# Fitting an antibody to an RNA polymerase II subunit

How do you grip a largely helical surface where charged side chains sit among greasy ones? Covering hydrocarbon pays, but every polar group taken out of water needs a new partner. That is the problem on our target, the putative 16 kDa subunit of DNA-directed RNA polymerase II from Apicomplexa.

Here is the target: MYVRMYVYICIYVFAYICTYMWGMFSFAEFKNCKCLNLCELQLILGDQLRLTSKRNEEAQALIKSSFDYASKFATIKNRSSIVDVRTNLERIGELHEYEIAMLVNLLPKTILEARYFIPSLIRLNDEILNSILEHLISYKMYVS

And here is our starting antibody Fv: VH: QVQLQESGPGLVKPSQTLSLTCSFSGFSFSLDLINVGWIRQPSGKGLEWLAYISSYDNIYYNPSLKSRLTISKDTSKNQVSLKITSVTAADTAVYFCARIYYGSFDYWGQGTLVTVSS VL: DIQMTQSTSSLSASVGDRVTITCRASQRIQKPLAWYQQKPGKAVKLLIYYAKNLQSGVPSRFSGSGSGTDYTLTISSLQQEDFATYFCQQANGQTLTFGQGTKLEIK

Structure prediction before any mutation:
């Protein structure tokens, strides 16, 4: 019960932060900001940790701590799959950026589960949403 | 109701830049809400995807042609444009624009023939 | 990059026949595979998306199936208007790739 509630709270807070930041920062330099999923964040932070340039110890520790968090909760580990899943969800043409991020972070198994966590998905019919979820689950099994 | 129409120069000389425009019309139509791509077909040959721009403004190019391609959109004119630099006879084809929906090109324009000839 | 191969470039068939057109991917793909119909002088038409889903307005005699590397388009009872060229297309990843096409001709 607590683990399930904790996961839900973390997911909602993360999605709220992405949505809030999108609404707060509509300046031209932030117009193209993306709502990152945890899998993408893990890749970016991992690349930052491998840079040869030195940061102060506090900044390096923060990046490392954030990387460890994202790695622990990332639903897809394979780099090419992480890139491909965003591209494929974008090509659906009906999803908001936060919906894409939430779908990747959660990988829901049923339309009831998906709509419970992402209520805006009620607008999609069941057949379409099932097709999206079947496609997403395949990335868990994919090794490249 | 939703209509896509390509327009282009018809004839282009080698080494010049080929410019194509895809115009959209239809009730409640907005480029901010659709994914648009470009495909070409040389005479008697198959279909080749060139580029697309997503409703999120992400741009994707065919890797074999990426260095010569530029796709852009102008939402005030409801147009998507494609430029191909340094054209040769191999670029002679019918050029299509199409909407991407559920991973597929579900609405296609009629196509515009572009011939590259001296 | 994933290459799509339609090994048969031309098929001959008669009205009423059951026709199967095949498409093979160079590596395993999930489900974002589509089938298109092209007739001379006509717009290209989407038939099937996500390997098996029938596009709105497409007759039920068309069906798609397959998984992994091997995909098929089936026409259960061929009609006069079905003589055309058929293309498969994959969208697994950042690139979009078409097969070479299969021309379906009157026998």
């Amino acid at each position: 019960m607590y683990v399930r509630m904790y996961v839900y709270i973390c997911i909602y807070v993360f999605a709220y932060i992405c949505t809030y930041m999108w609404g707060m920062f509509s300046f031209a330099e932030f117009k193209n900001c993306k709502c990152l999923n945890l899998c993408e964040l893990q890749l970016i932070l991992g690349d930052q940790l491998r840079l040869t340039s030195k940061r102060n110890e506090e900044a390096q520790a923060l990046i490392k701590s954030s990387f460890d968090y994202a790695s622990k909760f990332a639903t897809i580990k394979n780099r090419s799959s992480i890139v491909d899943v965003r591209t494929n969800l974008e090509r659906i043409g009906e999803l908001h950026e936060y919906e894409i991020a939430m779908l990747v972070n959660l990988l829901p198994k049923t339309i009831l589960e998906a709509r419970y966590f992402i209520p805006s998905l009620i607008r999609l019919n069941d057949e379409i949403l099932n097709s999206i979820l079947e496609h997403l689950i395949s990335y868990k099994m994919y090794v490249s | 109701q939703v209509q896509l129409q390509e327009s282009g120069p018809g004839l282009v000389k080698p080494s010049q830049t080929l410019s194509l425009t895809c115009s959209f019309s239809g009730f409640s139509f907005s480029l901010d809400l659709i994914n648009v791509g470009w495909i070409r077909q040389p005479s008697g040959k198959g279909l080749e995807w060139l580029a697309y721009i997503s409703s999120y403004d992400n741009i994707y190019y065919n890797p074999s042609l990426k260095s010569r391609l530029t796709i852009s959109k102008d939402t005030s004119k409801n147009q998507v444009s494609l430029k191909i630099t340094s054209v040769t006879a191999a670029d002679t084809a019918v050029y299509f624009c199409a909407r991407i929906y559920y991973g597929s090109f579900d609405y296609w324009g009629q196509g515009t023939l572009v011939t590259v000839s001296s | 990059d994933i290459q799509m191969t339609q090994s048969t470039s031309s098929l001959s068939a008669s009205v009423g026949d059951r026709v199967t057109i095949t498409c093979r991917a160079s590596q395993r793909i999930q489900k974002p595979l589509a089938w298109y119909q092209q007739k001379p002088g006509k717009a290209v038409k989407l038939l099937i998306y996500y390997a098996k889903n029938l596009q709105s307005g497409v007759p039920s005699r068309f069906s798609g199936s397959g998984s992994g590397t091997d995909y098929t388009l089936t026409i259960s009872s061929l009609q006069q208007e079905d003589f055309a060229t058929y293309f498969c297309q994959q969208a697994n990843g950042q690139t979009l790739t078409f097969g070479q096409g299969t021309k379906l001709e009157i026998k």

All structures and binding effects are computed, not measured, and may be mistaken. Antibody residues carry HC or LC, for heavy or light chain, and are numbered sequentially along each; residues without a prefix are the target's. We compare each mutant with the working design, the best so far.

## 1. HC N35W/LC G93Q

We begin with HC N35W/LC G93Q, which is expected to be a much weaker binder. Originally, HC N35 hydrogen-bonds to the backbone of target E90, and the LC G93 backbone to R91. The mutant cannot be placed reliably, so crowding by the larger side chains is only a guess.

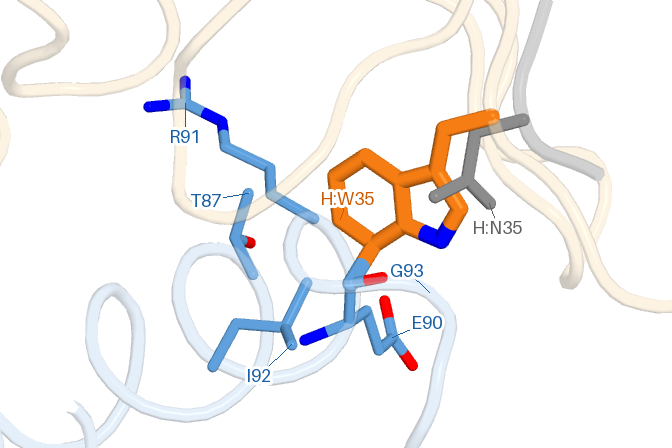
HC N35W near target E90 and R91, with the old side chain gray, the new one orange and the target blue. In every panel, a dashed line is a polar contact in that particular model; only those that persist from model to model count as bonds in the text.

## 2. HC N35K/G103W

HC N35K/G103W underperforms badly in silico. It replaces the same asparagine, along with a glycine whose backbone pairs with that of R91. Again we have no trustworthy structure, and cannot apportion the blame.

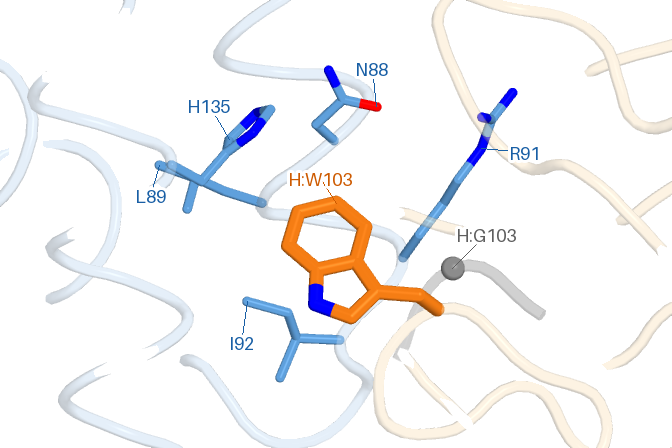
HC G103W near target N88, R91 and I92.

## 3. LC Q94E

LC Q94E is predicted to weaken binding. The glutamine rests against V83 and T87; glutamate hardly reaches them, and the salt bridge from LC K31 to E134 also disappears. The two side chains have similar shapes, so the added charge is the likely problem.

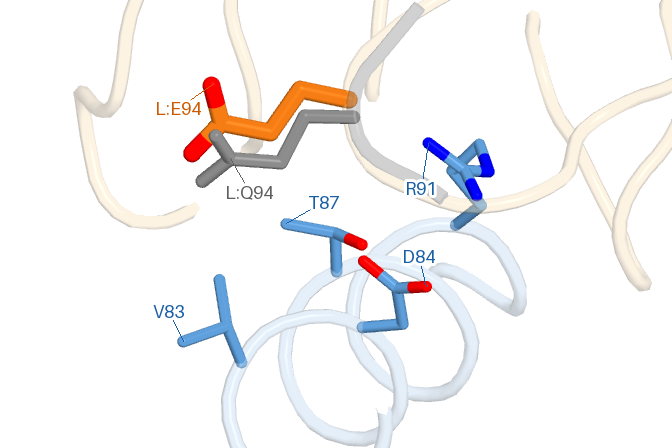
LC Q94E beside target V83, D84 and T87.

## 4. LC P32L

LC P32L is computed to be favorable, and becomes our working design. Proline touches H135, while leucine spans both H135 and N88, probably filling the space better. Nearby, LC R28 gains a hydrogen bond to Y142, and LC N92 gains one to N88.

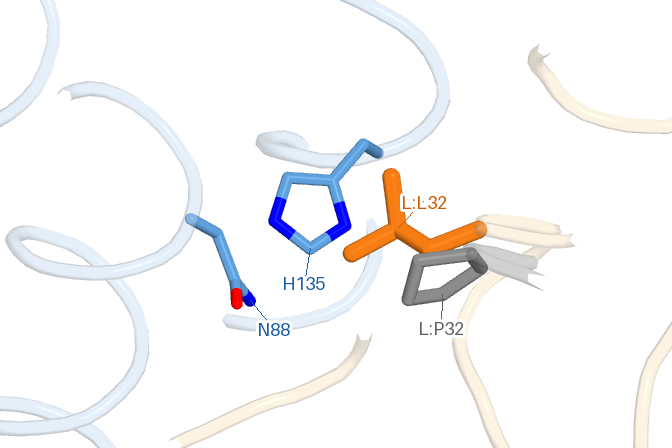
LC P32L with target N88 and H135.

## 5. HC Y101P/Y102N

HC Y101P/Y102N is predicted to weaken binding sharply. Both tyrosines hydrogen-bond to E94, and HC Y102 also covers I92 and I128 while pairing with the target backbone. Their replacements only graze the surface. Proline may distort the loop and asparagine offers little hydrophobic area, but we cannot separate those effects.

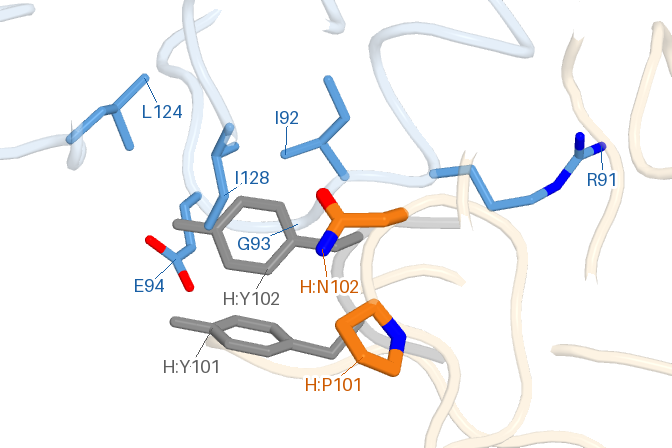
HC Y101P/Y102N facing target I92, E94 and I128.

## 6. HC Y101K/G103N

HC Y101K/G103N outperforms the working design in silico, so we carry both forward. Lysine meets E94 with a salt bridge where tyrosine offered a hydrogen bond. Asparagine keeps glycine's backbone pairing with R91, lies against that residue, and adds a hydrogen bond to the N88 backbone. Either substitution could supply the gain.

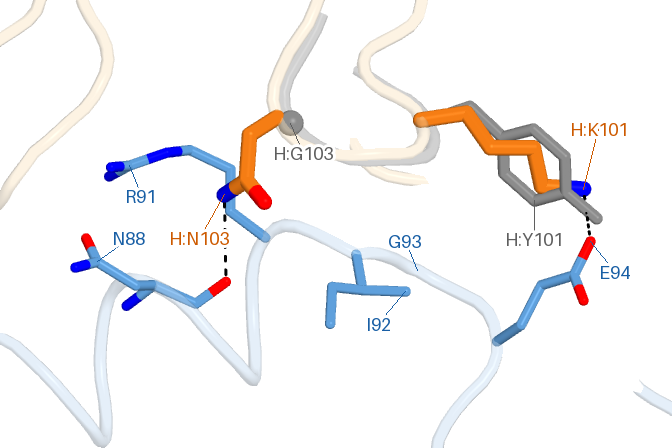
HC Y101K/G103N with target N88, R91 and E94.

## 7. HC Y56W/LC L32F

With HC Y56W/LC L32F, we expect a weaker binder. Tryptophan retains tyrosine's contacts with E90, E97 and I100 and adds H96, but gives up the hydrogen bond to the L95 backbone. Phenylalanine touches the same residues as leucine. The cost may lie in the missing hydroxyl or in either added bulk.

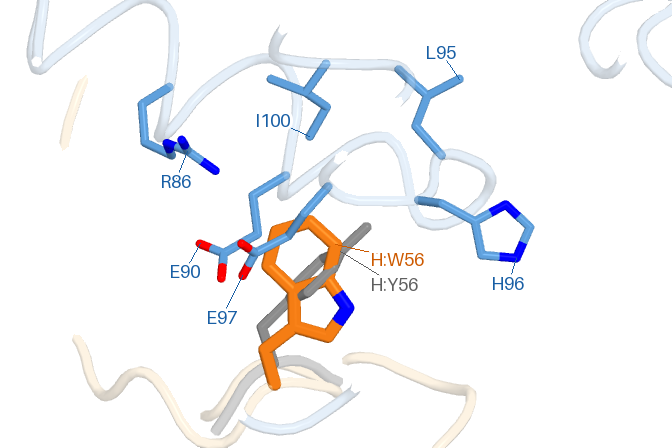
HC Y56W among target E90, L95, H96, E97 and I100.

## 8. LC Y49F/Y50T

LC Y49F/Y50T is computed to be about neutral, and we leave it behind. At framework position LC 49, phenylalanine settles against I128, which tyrosine only brushed. Meanwhile, threonine largely loses the contact LC Y50 made with S131. Perhaps the two cancel, or neither matters much.

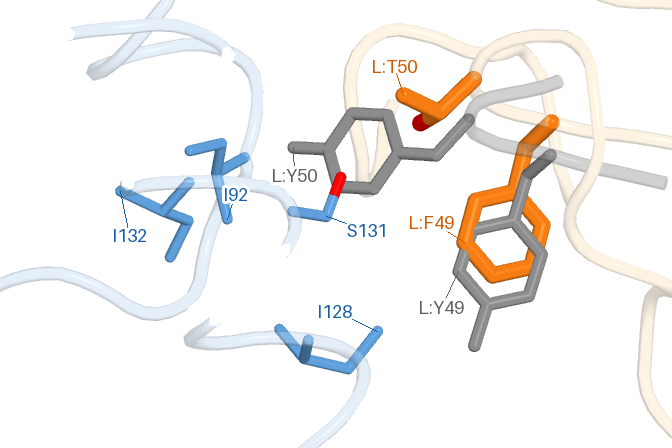
LC Y49F/Y50T beside target I128 and S131.

## 9. LC L32Q/N92L

LC L32Q/N92L is predicted to strengthen binding, and becomes the working design. Glutamine stays against H135 and hydrogen-bonds to N88, as the side chain it replaces could not. LC L92 surrenders asparagine's bonds to N88 and Y139 and makes little contact, while HC N103 gains a bond to N88. Plausibly, that target amide now has better-placed partners.

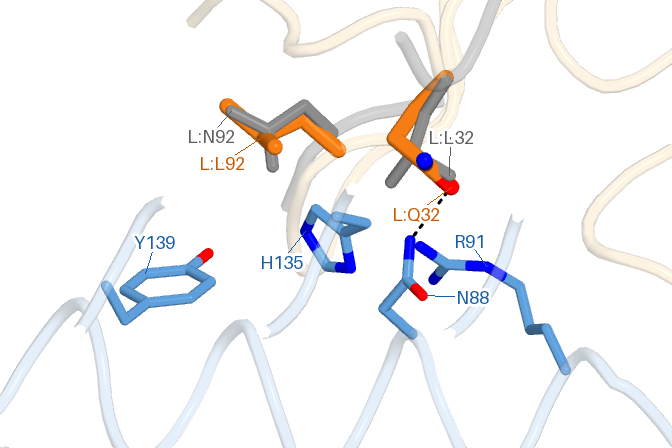
LC L32Q/N92L around target N88, H135 and Y139.

## 10. HC Y52F/Y102V

HC Y52F/Y102V is computed to be unfavorable. Phenylalanine still lies against R91 but lacks the hydroxyl that bonded to it. Valine preserves the backbone pairing and the I128 contact, yet loses the packing against I92 and E94 and the hydrogen bond to E94. Both losses could contribute.

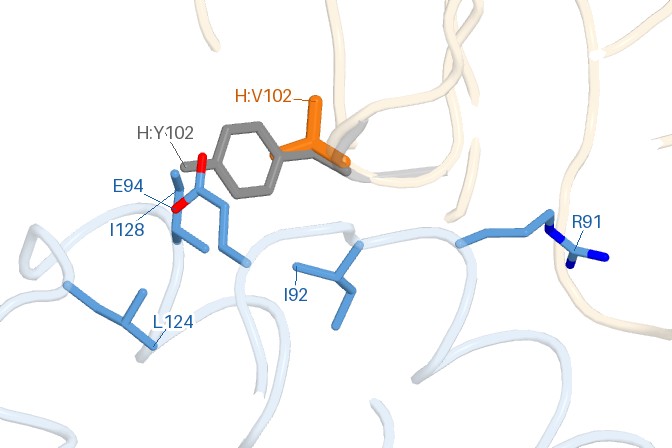
HC Y102V facing target I92, E94 and I128.

## 11. HC N103S/LC A91L

Next, HC N103S/LC A91L is expected to be a far weaker binder. Of asparagine's network with N88 and R91, serine keeps only the backbone pairing with R91. LC 91 also loses its backbone bond to N88. Since HC 103 earlier managed with glycine, leucine's bulk may share the blame.

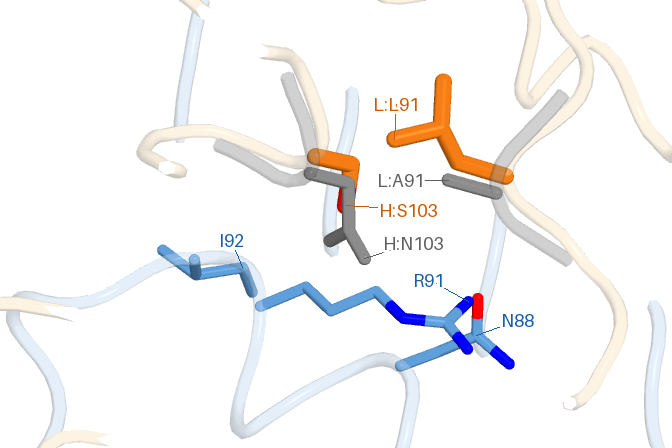
HC N103S/LC A91L with target N88 and R91.

## 12. HC Y102E/LC G93R

HC Y102E/LC G93R is computed to be strongly unfavorable. Glutamate keeps the backbone bonds, but abandons tyrosine's packing on I92 and I128 and puts a negative charge near E94, where repulsion is likely. Arginine adds a salt bridge to D84 and a hydrogen bond to Y142, without rescuing the pair.

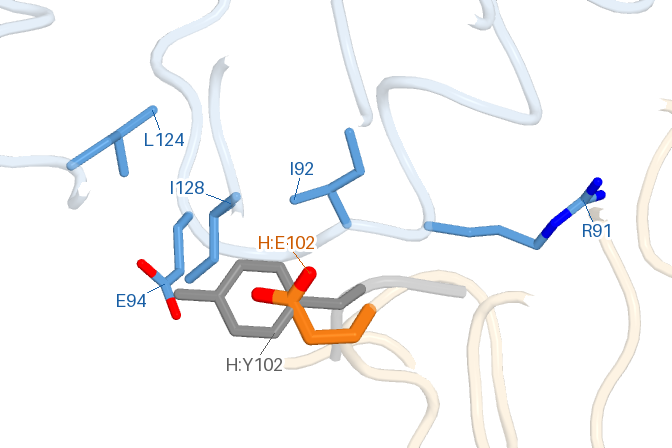
HC Y102E near target I92, E94 and I128.

## 13. LC K31H/Q32R

In silico, LC K31H/Q32R underperforms. Histidine loses lysine's salt bridge to E134 and finds no lasting partner. Arginine keeps the N88 bond and adds bonds to S138 and the H135 backbone. The lost ion pair may outweigh these gains, though arginine could carry its own cost.

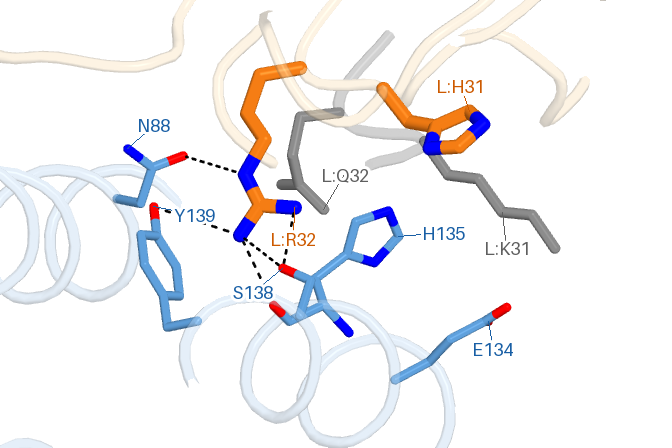
LC K31H/Q32R with target N88, E134, H135 and S138.

## 14. HC K101Y/LC L92N

HC K101Y/LC L92N restores two starting residues and is predicted to weaken binding. The salt bridge to E94 reverts to a hydrogen bond, and although asparagine now bonds to H135, LC K31 loses its bridge to E134. This suggests that charge pairing matters, without isolating either substitution.

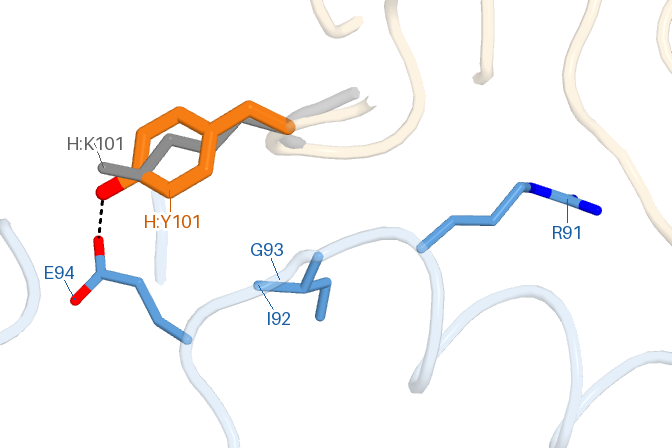
HC K101Y beside target G93 and E94.

## What this target wants

The best design overall is mutant 9, carrying HC Y101K/G103N and LC P32Q/N92L relative to the start. It is expected to be a much stronger binder than the starting Fv, and its interface is modelled with confidence.

Its sequence is: VH: QVQLQESGPGLVKPSQTLSLTCSFSGFSFSLDLINVGWIRQPSGKGLEWLAYISSYDNIYYNPSLKSRLTISKDTSKNQVSLKITSVTAADTAVYFCARIKYNSFDYWGQGTLVTVSS VL: DIQMTQSTSSLSASVGDRVTITCRASQRIQKQLAWYQQKPGKAVKLLIYYAKNLQSGVPSRFSGSGSGTDYTLTISSLQQEDFATYFCQQALGQTLTFGQGTKLEIK

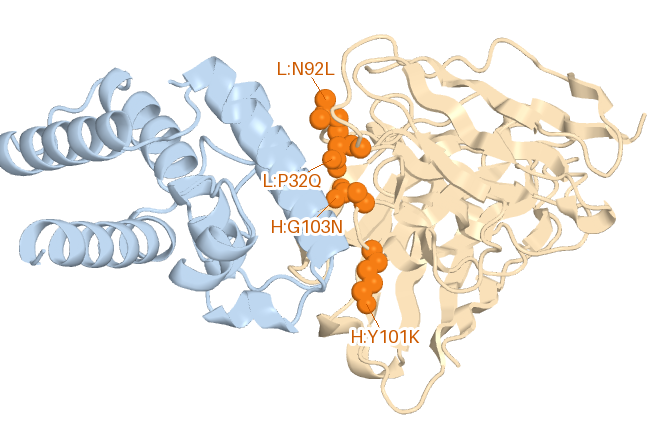
The final complex, with the target pale blue, the antibody pale orange and side chains changed from the start as orange spheres.

So what do the predictions favor? At the center, they favor surrounding R91 with HC Y52 and backbone hydrogen bonds from both chains, while amides at HC 103 and LC 32 engage N88. They favor tyrosines at HC 56 and HC 102, each combining packing with a hydrogen bond, and lysines at HC 101 and LC 31, opposite E94 and E134. Leucine suits LC 92 in this setting despite making little contact.

They disfavor glutamate at LC 94 and, on the less certain evidence of paired substitutions, glutamate at HC 102 and larger residues at HC 35, LC 91 and LC 93. Above all, they favor keeping the target's polar groups well partnered while covering the hydrophobic surface between them.